Designing an antibody against a cold-shock protein

The target is a cold-shock protein, or one domain of it, from an Actinomycetota bacterium: MGTFAATDAPFVEGVLSGLVVEFDSPAGLGYIDSVSGDRYLFHCIAIADGSREITVGQKVLFEIVMRFAKSEAWNIQKND

The starting binder is an antibody Fv: VH: QVQLQESGPGLVAPSQSLSITCTVSGFSLTRYIVNWVRQPPGKGLEWLGMINLGGSTNYNSALKSRLSISKDNSKSQVFLKMNSLHTDDTARYYCARSVGYDLDYWGQGTTLTVSS VL: DIVLTQSPASLSASVGETVTITCRASGNLYDILAWYQQKQGKSPQLLVYSADNLEDGVPSRFSGSGSGTQYSLKINSLQPEDFGSYYCQHVLGIRFTFGGGTKLEIK

In silico complex, binder last:
């Protein structure tokens, strides 16, 4: 149990590999399945190249951020 | 401690250019988006633009032709440039961090006055 | 671009009252809606994210609600420190938009 400390990031360390399995273009929301079998929500604002579009089936590298106690994919990079 | 601090010229003449620097500490620019927001005296908040973790930018469409945002990750600095200033560009200018859809830490802001 | 219309533009209330501020959108926000508090002379501070989740450290007398195109911020039992301006905010894709603001003044 740590005390609340001033930290720079709610990131879980490590880069994950995964595949985009859903993308709702009007909402800008989708899901990535990691190679370990976990599913992560993402918003297109998290795509590192600045695109608001991503193709279902795209291989990606990504990080996990704990957004207010919930996990979400962040720093999503296309990994062809 | 997460901190953002804006530094700018204070007073600029019309038709000139603005340069404001946001210096950040306590987080990495390679993991967070930095946004620029302004607030004219007595008025609401207006989003100007952002630079993402990978260096890509996006801007308020009404101001896009006059704005440029860049950053230096190693110096923990984000730069806002605005050309062709008008008196109605007079405002308090903020930089603010995001890791998603919301702005969790804000600088104290710096005031720009555009006056002849 | 999405337009966010806040109402009322200004509101007077007494300590201990309950108030509700609304944010209406020109299109579906998919619950991607944040609320900010700005006290006189200070920077805005995040209160609510994703429509109804309180930011850490925000008193439980604040609550967000809504879906689709209509969202609300409710403040139960107003305290002296709650007076100031409130803004809603959305991001459509990669662009941020603020509502026009609501000024909450002590009666």
């Amino acid at each position: 149990m740590g005390t609340f400390a001033a930290t720079d990031a709610p990131f879980v360390e490590g880069v994950l590999s995964g595949l985009v399995v859903e993308f709702d273009s009007p909402a800008g929301l989708g899901y990535i399945d990691s190679v370990s079998g976990d599913r992560y929500l993402f918003h297109c604002i998290a795509i590192a190249d600045g695109s608001r579009e991503i193709t279902v089936g795209q291989k990606v590298l990504f990080e996990i951020v704990m957004r207010f106690a919930k996990s979400e994919a962040w720093n999503i990079q296309k990994n062809d | 401690q997460v901190q953002l601090q804006e530094s700018g010229p204070g007073l600029v003449a019309p038709s000139q250019s603005l340069s404001i620097t946001c210096t950040v500490s306590g987080f990495s620019l390679t993991r967070y988006i930095v946004n620029w927001v302004r607030q004219p005296p007595g008025k609401g908040l207006e989003w100007l633009g952002m630079i993402n973790l990978g260096g890509s930018t996006n801007y308020n469409s009404a101001l896009k032709s006059r704005l440029s945002i860049s950053k230096d990750n190693s110096k923990s600095q984000v730069f806002l440039k605005m050309n062709s200033l008008h008196t109605d560009d007079t405002a308090r200018y903020y930089c603010a961090r995001s890791v998603g859809y919301d702005l969790d830490y804000w600088g104290q802001g710096t005031t720009l006055t555009v006056s002849s | 671009d999405i337009v966010l219309t806040q109402s009322p533009a200004s509101l007077s209330a007494s300590v201990g009252e309950t108030v509700t501020i609304t944010c209406r959108a020109s299109g579906n926000l998919y619950d991607i809606l944040a609320w900010y508090q700005q006290k006189q002379g200070k920077s805005p501070q995040l209160l609510v994210y994703s429509a109804d989740n309180l930011e850490d450290g925000v008193p439980s007398r604040f609550s967000g609600s809504g879906s689709g195109t209509q969202y609300s911020l409710k403040i139960n039992s107003l305290q002296p420190e709650d007076f100031g301006s409130y803004y809603c905010q959305h991001v459509l894709g990669i662009r941020f938009t603020f509502g026009g603001g609501t000024k909450l003044e002590i009666k």

The site spans target strand residues His43, Val65, Glu72 and Trp74, helical residues Ala27 and Ile45, and loops carrying Phe11, Asp49, Arg67 and Phe68. Binder residues are labelled heavy or light and numbered sequentially along each chain; unlabelled residues belong to the target. All structures and outcomes here are model predictions, with no experimental test behind them. Each candidate is built on the running best, initially the starting design, and compared with it.

Light Ile32, in CDR-L1, only grazes Ala27, Leu29 and His43. What happens with light I32S?

Result: Predicted binding is greatly reduced, and the model cannot place the antibody reliably. Such faint contacts do not explain the loss; isoleucine's bulk may support neighbouring loops.

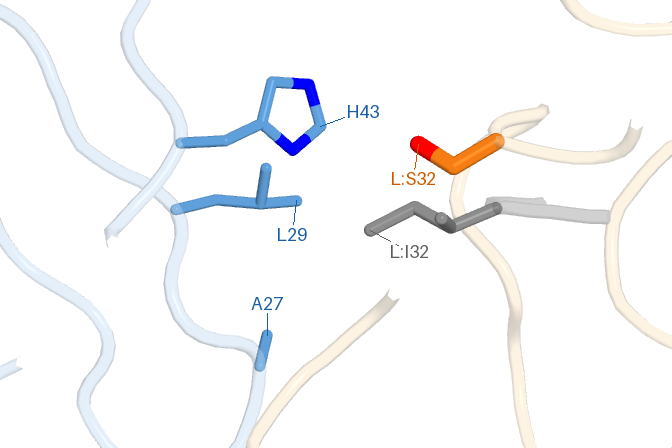
Light I32S near Ala27, Leu29 and His43, with the old side chain gray, the new one orange and target residues blue. Only one of the repeated predictions is pictured each time, with dashes for its possible hydrogen bonds; only those that persist from model to model count as bonds in the text.

Heavy Tyr101, in CDR-H3, rests against His43 and Ile45 and hydrogen-bonds to Glu72. How does heavy Y101F fare?

Result: The candidate is expected to be a much weaker binder, with no dependable pose. Phenylalanine keeps the ring and lacks only the hydroxyl, so the bond to Glu72 is probably important.

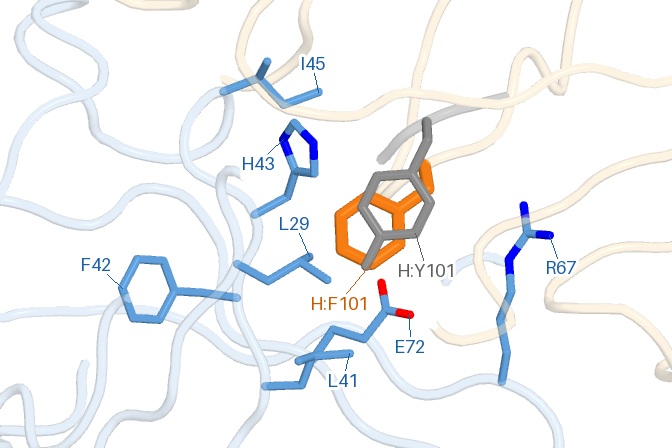
Heavy Y101F near His43, Ile45 and Glu72.

Heavy Arg31, in CDR-H1, lies against Phe11, forms salt bridges with Glu13 and Glu63, and makes a backbone hydrogen bond with Trp74. Light Ser50, in CDR-L2, has no lasting contact. What if heavy R31G and light S50T join light I32R, at the position skimming His43?

Result: This is a far poorer predicted binder, and its placement is uncertain. Losing the salt bridges could be responsible, as could crowding at light 32.

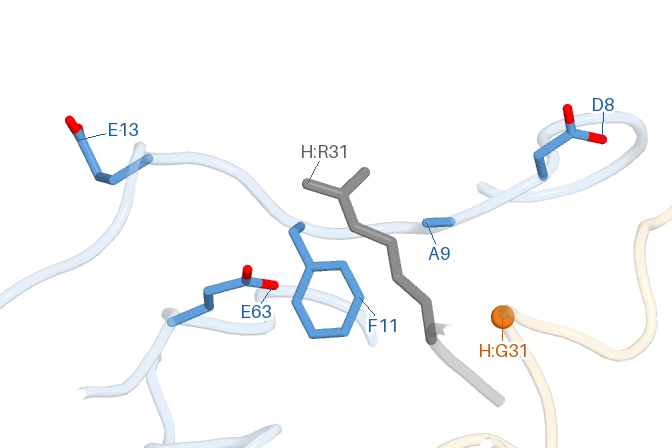
Heavy R31G near Phe11, Glu13 and Glu63.

Heavy Tyr32 shares Phe11 with heavy Arg31, while heavy Gly100, in CDR-H3, just brushes Ile45 and Trp74. What comes of heavy R31Q, Y32F and G100F?

Result: Predicted binding is sharply reduced, and no trustworthy complex emerges. Glutamine gives up the charge, and a rigid ring may not fit at heavy 100, but the effects cannot be separated.

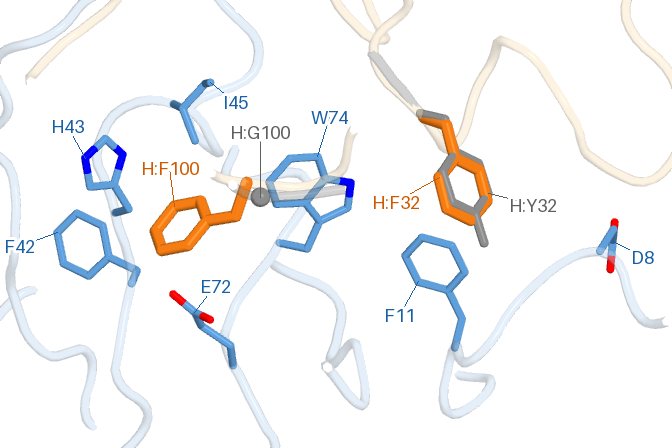
Heavy G100F and Y32F laid onto the earlier design's pose, near Phe11, Ile45 and Trp74.

Heavy Leu53, in CDR-H2, sits against Trp74 and Asn75, and heavy Asp102, in CDR-H3, pairs with Arg67. What do heavy L53F and D102G do alongside light S50A, at a position without steady contact?

Result: A much weaker binder is expected, with its pose unresolved. The larger ring might crowd Trp74, or glycine might loosen CDR-H3.

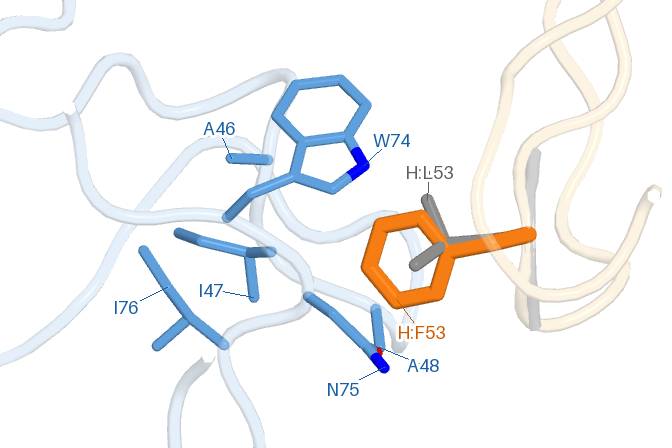
Heavy L53F laid onto the earlier design's pose, near Trp74 and Asn75.

Light Val91, in CDR-L3, makes only glancing contact with His43 and Ile45. What does light V91N do?

Result: Predicted binding is greatly reduced, and the model settles on no clear arrangement. The contacts offer little explanation, though a polar amide may be unwelcome near hydrophobic Ile45.

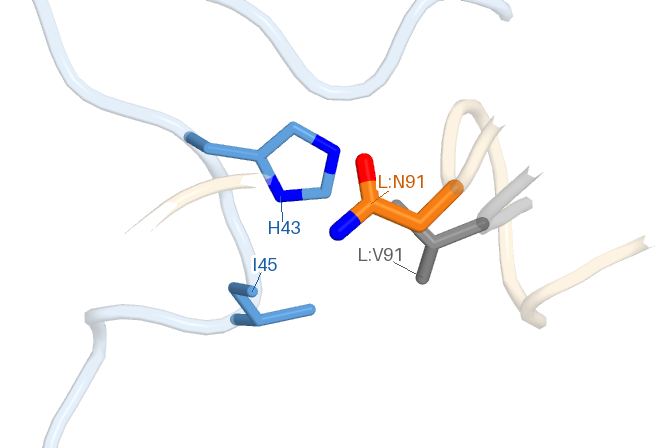
Light V91N near His43 and Ile45.

Heavy Gly100 has no side chain and scarcely meets Ile45 and Trp74. How does heavy G100E compare?

Result: It is a poorer predicted binder, by a smaller margin than the earlier candidates, and has no reliable pose. A carboxylate probably suits neither the hydrophobic surroundings nor nearby Glu72.

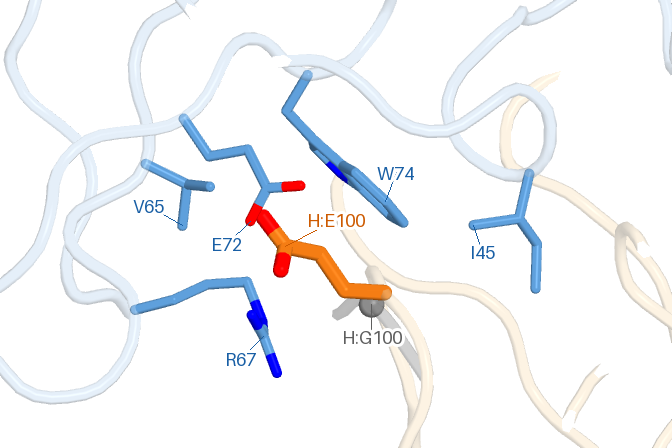
Heavy G100E laid onto the earlier design's pose, near Ile45, Val65, Glu72 and Trp74.

Heavy Gly26, in CDR-H1, skims Thr7 and Asp8, heavy Arg31 pairs with Glu13 and Glu63, and heavy Tyr101 bonds to Glu72. What follows from heavy G26N, R31Q and Y101W?

Result: The candidate is expected to bind far more weakly, and cannot be positioned with confidence. It loses both the arginine's charge and the tyrosine's hydroxyl, and either might suffice.

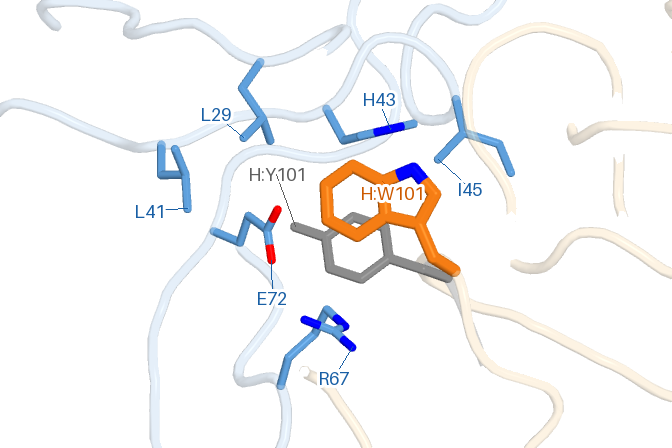
Heavy Y101W laid onto the earlier design's pose, near His43, Ile45 and Glu72.

Heavy Arg31 and heavy Asp102 form salt bridges with the two glutamates and Arg67, respectively. What about heavy R31G with D102E?

Result: Predicted binding is much reduced, and the pose is doubtful. Glutamate preserves the charge at heavy 102, making the missing arginine the likelier cause, although it is not tested alone.

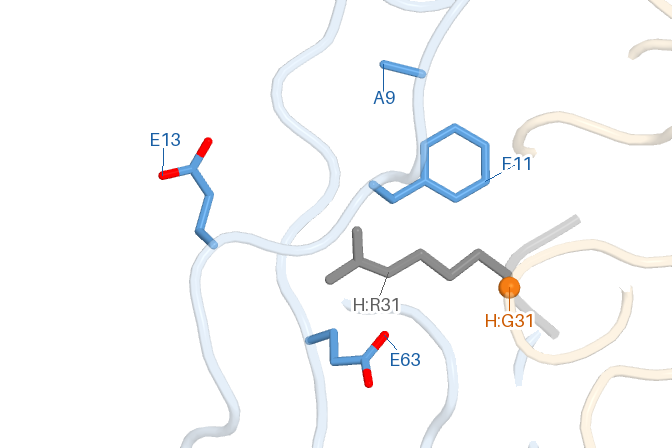
Heavy R31G near Ala9, Phe11, Glu13 and Glu63.

Light Ile94, in CDR-L3, leans on Ile45. What does its isomer do, in light I94L?

Result: Predicted binding is improved, and this becomes the running best. Light Leu94 touches Cys44 and Arg52 as well as Ile45. Heavy Tyr101 now also packs against Glu72, and light Tyr30 trades Pro26 for Leu29. Leucine branches farther from the backbone, which probably lets it cover more of this surface.

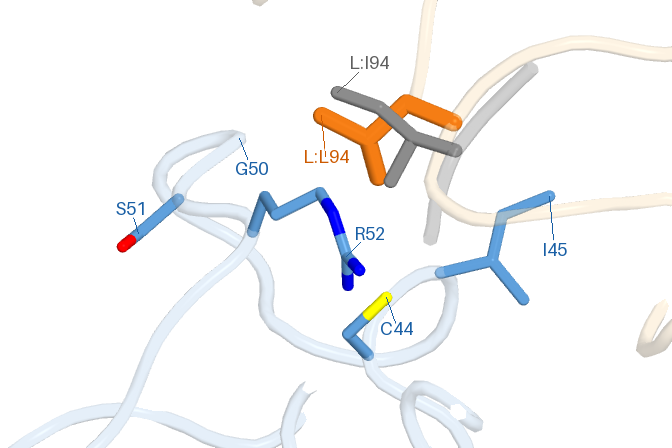
Light I94L near Cys44, Ile45 and Arg52.

With light Leu94 lying across Cys44, Ile45 and Arg52, what is the effect of light L94G?

Result: This is a much poorer predicted binder, lacking a credible pose. Glycine removes the packing and makes the loop more flexible, suggesting that this position needs hydrophobic bulk.

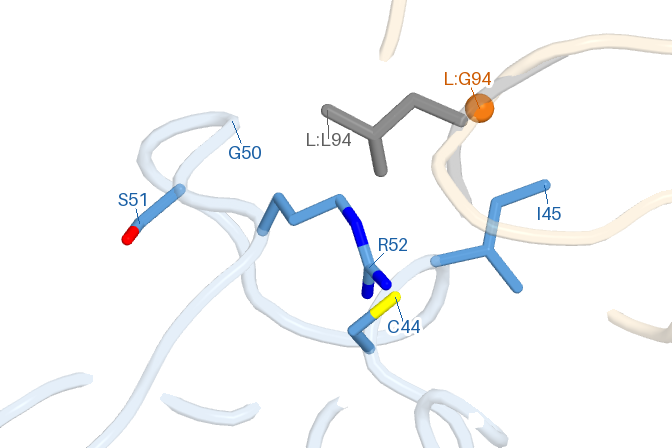
Light L94G laid onto the earlier design's pose, near Cys44, Ile45 and Arg52.

Heavy Asp102 pairs with Arg67, light Tyr30 in CDR-L1 covers Ala27 and Leu29, and light Asn53 in CDR-L2 grazes Phe68 and Lys70. How do heavy D102Y, light Y30W and light N53D fare together?

Result: The candidate is expected to be a stronger binder, and all three substitutions carry forward. Heavy Tyr102 exchanges the salt bridge for packing on Phe68, light Trp30 keeps the same partners, and light Asp53 makes no steady contact. Light Leu46 also reaches Phe68 and heavy Val99 meets Arg67, though heavy Arg97 now sits near that like charge. Added aromatic packing may explain the gain, but no single substitution can be credited.

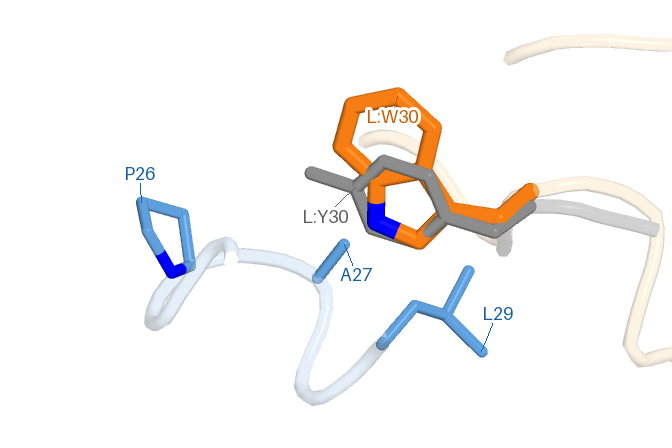
Light Y30W near Pro26, Ala27 and Leu29.

Heavy Leu53 contacts Trp74 and Asn75, heavy Tyr101 lies against His43, Ile45 and its hydrogen-bond partner Glu72, and light Val91 brushes His43 and Ile45. What happens with heavy L53S, heavy Y101R and light V91S?

Result: Predicted binding is severely reduced, with no convincing placement. Arginine could in principle pair with Glu72, but all three substitutions give up nonpolar surface, which may matter more.

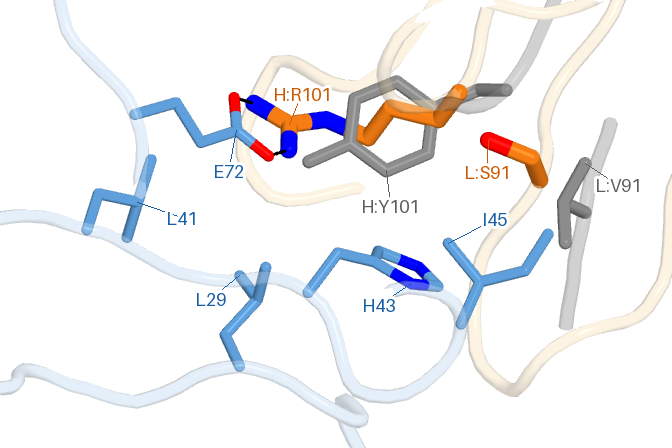
Heavy Y101R and light V91S near His43, Ile45 and Glu72.

Light Gly93, in CDR-L3, lightly touches His43, Cys44, Ile45 and Arg52. What does light G93Y bring?

Result: A far weaker binder is expected. The tyrosine does pack against Arg52, so a new contact need not be a gain. Its bulk may disturb the close approach of the loop carrying light Leu94.

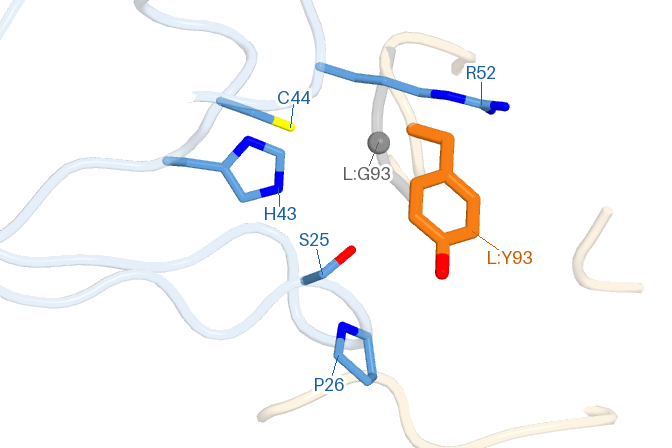
Light G93Y near His43, Cys44 and Arg52.

In the running best, heavy Asp104 in CDR-H3 packs against Arg67 and forms a salt bridge with it, while framework residue light Tyr49 rests on Phe68. What comes of heavy D104Y with light Y49K?

Result: The candidate is a far poorer predicted binder, and its pose is unreliable. Removing an acid and adding a base probably makes this region less hospitable to Arg67, and Phe68 loses an aromatic partner.

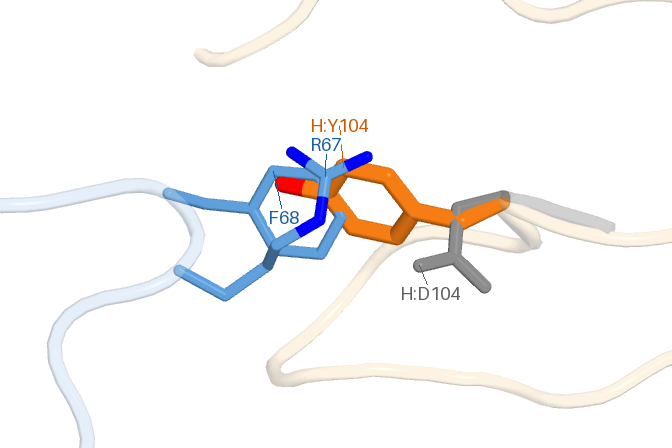
Heavy D104Y laid onto the earlier design's pose, near Arg67 and Phe68.

Heavy Ser56, in CDR-H2, hydrogen-bonds to the backbone of Asp49, and heavy Gly100 hardly reaches Ile45 and Trp74. How do heavy S56N and G100L compare?

Result: Predicted binding is improved, and both join the running best. Heavy Asn56 bonds to the backbones of Ala48 and Asp49 and packs against Asp49 and Gly50. Heavy Leu100 nestles among Val65, Phe68, Glu72 and Trp74, while light Leu46 loses Phe68. Leucine may fill this space without glutamate's charge or phenylalanine's rigid ring, though either substitution could supply the gain.

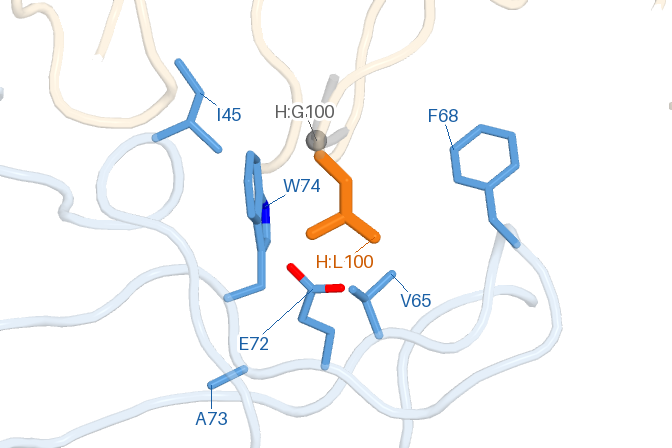
Heavy G100L near Val65, Phe68, Glu72 and Trp74.

Heavy Arg31 now engages Phe11, Glu63 and Trp74, heavy Asn56 holds the loop around Asp49, and heavy Leu100 lies between Val65, Phe68, Glu72 and Trp74. What do heavy R31G, N56S and L100N do?

Result: Predicted binding is greatly reduced, and the complex is no longer well defined. Earlier running bests tolerate serine at heavy 56, so the lost arginine or the polar replacement for leucine is more suspect.

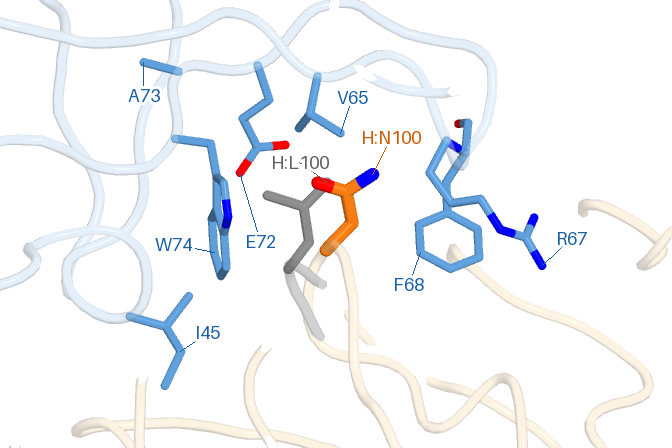
Heavy L100N laid onto the earlier design's pose, near Val65, Phe68 and Trp74.

The overall best carries heavy S56N, G100L and D102Y with light Y30W, N53D and I94L. It is a far better predicted binder than the start, with a confidently modelled interface: VH: QVQLQESGPGLVAPSQSLSITCTVSGFSLTRYIVNWVRQPPGKGLEWLGMINLGGNTNYNSALKSRLSISKDNSKSQVFLKMNSLHTDDTARYYCARSVLYYLDYWGQGTTLTVSS VL: DIVLTQSPASLSASVGETVTITCRASGNLWDILAWYQQKQGKSPQLLVYSADDLEDGVPSRFSGSGSGTQYSLKINSLQPEDFGSYYCQHVLGLRFTFGGGTKLEIK

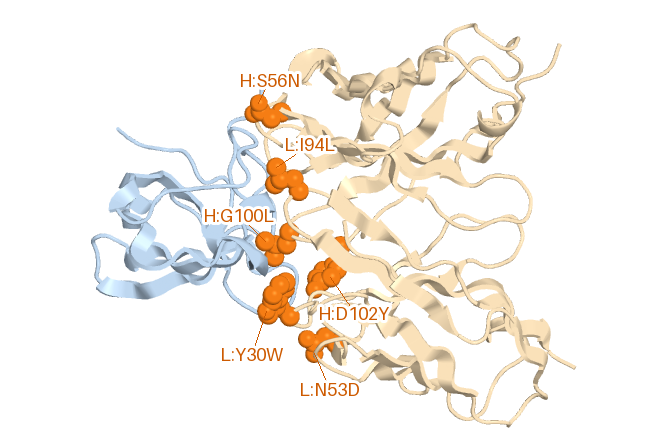
The final complex, with the target pale blue, the binder pale orange and side chains that differ from the start as orange spheres.

The predictions favor a hydrophobic centre with well-matched polar contacts around it. The clearest evidence, from single substitutions, supports tyrosine at heavy 101, with its hydroxyl for Glu72, and leucine at light 94 against Cys44, Ile45 and Arg52. It also favors keeping light Ile32, Val91 and Gly93, despite their faint contacts.

With less certainty, because they change only in combinations, the predictions favor leucine at heavy 100 near Val65 and Trp74, aromatics at heavy 102 and light 49 around Phe68, tryptophan at light 30 over Ala27 and Leu29, and asparagine at heavy 56 for the loop backbone. Heavy Leu53 and the unvaried heavy Ile33 and Val99 also cover Trp74. The preferred design keeps heavy Arg31 opposite Glu63, and the acids heavy Asp104 and light Glu55 opposite Arg67.

The predictions disfavor small or polar replacements for the hydrophobic residues, an acid at heavy 100, a bulky ring at light 93 and loss of the heavy Tyr101 hydroxyl. Every candidate lacking heavy Arg31 is also predicted to bind much more weakly, although each carries other substitutions too.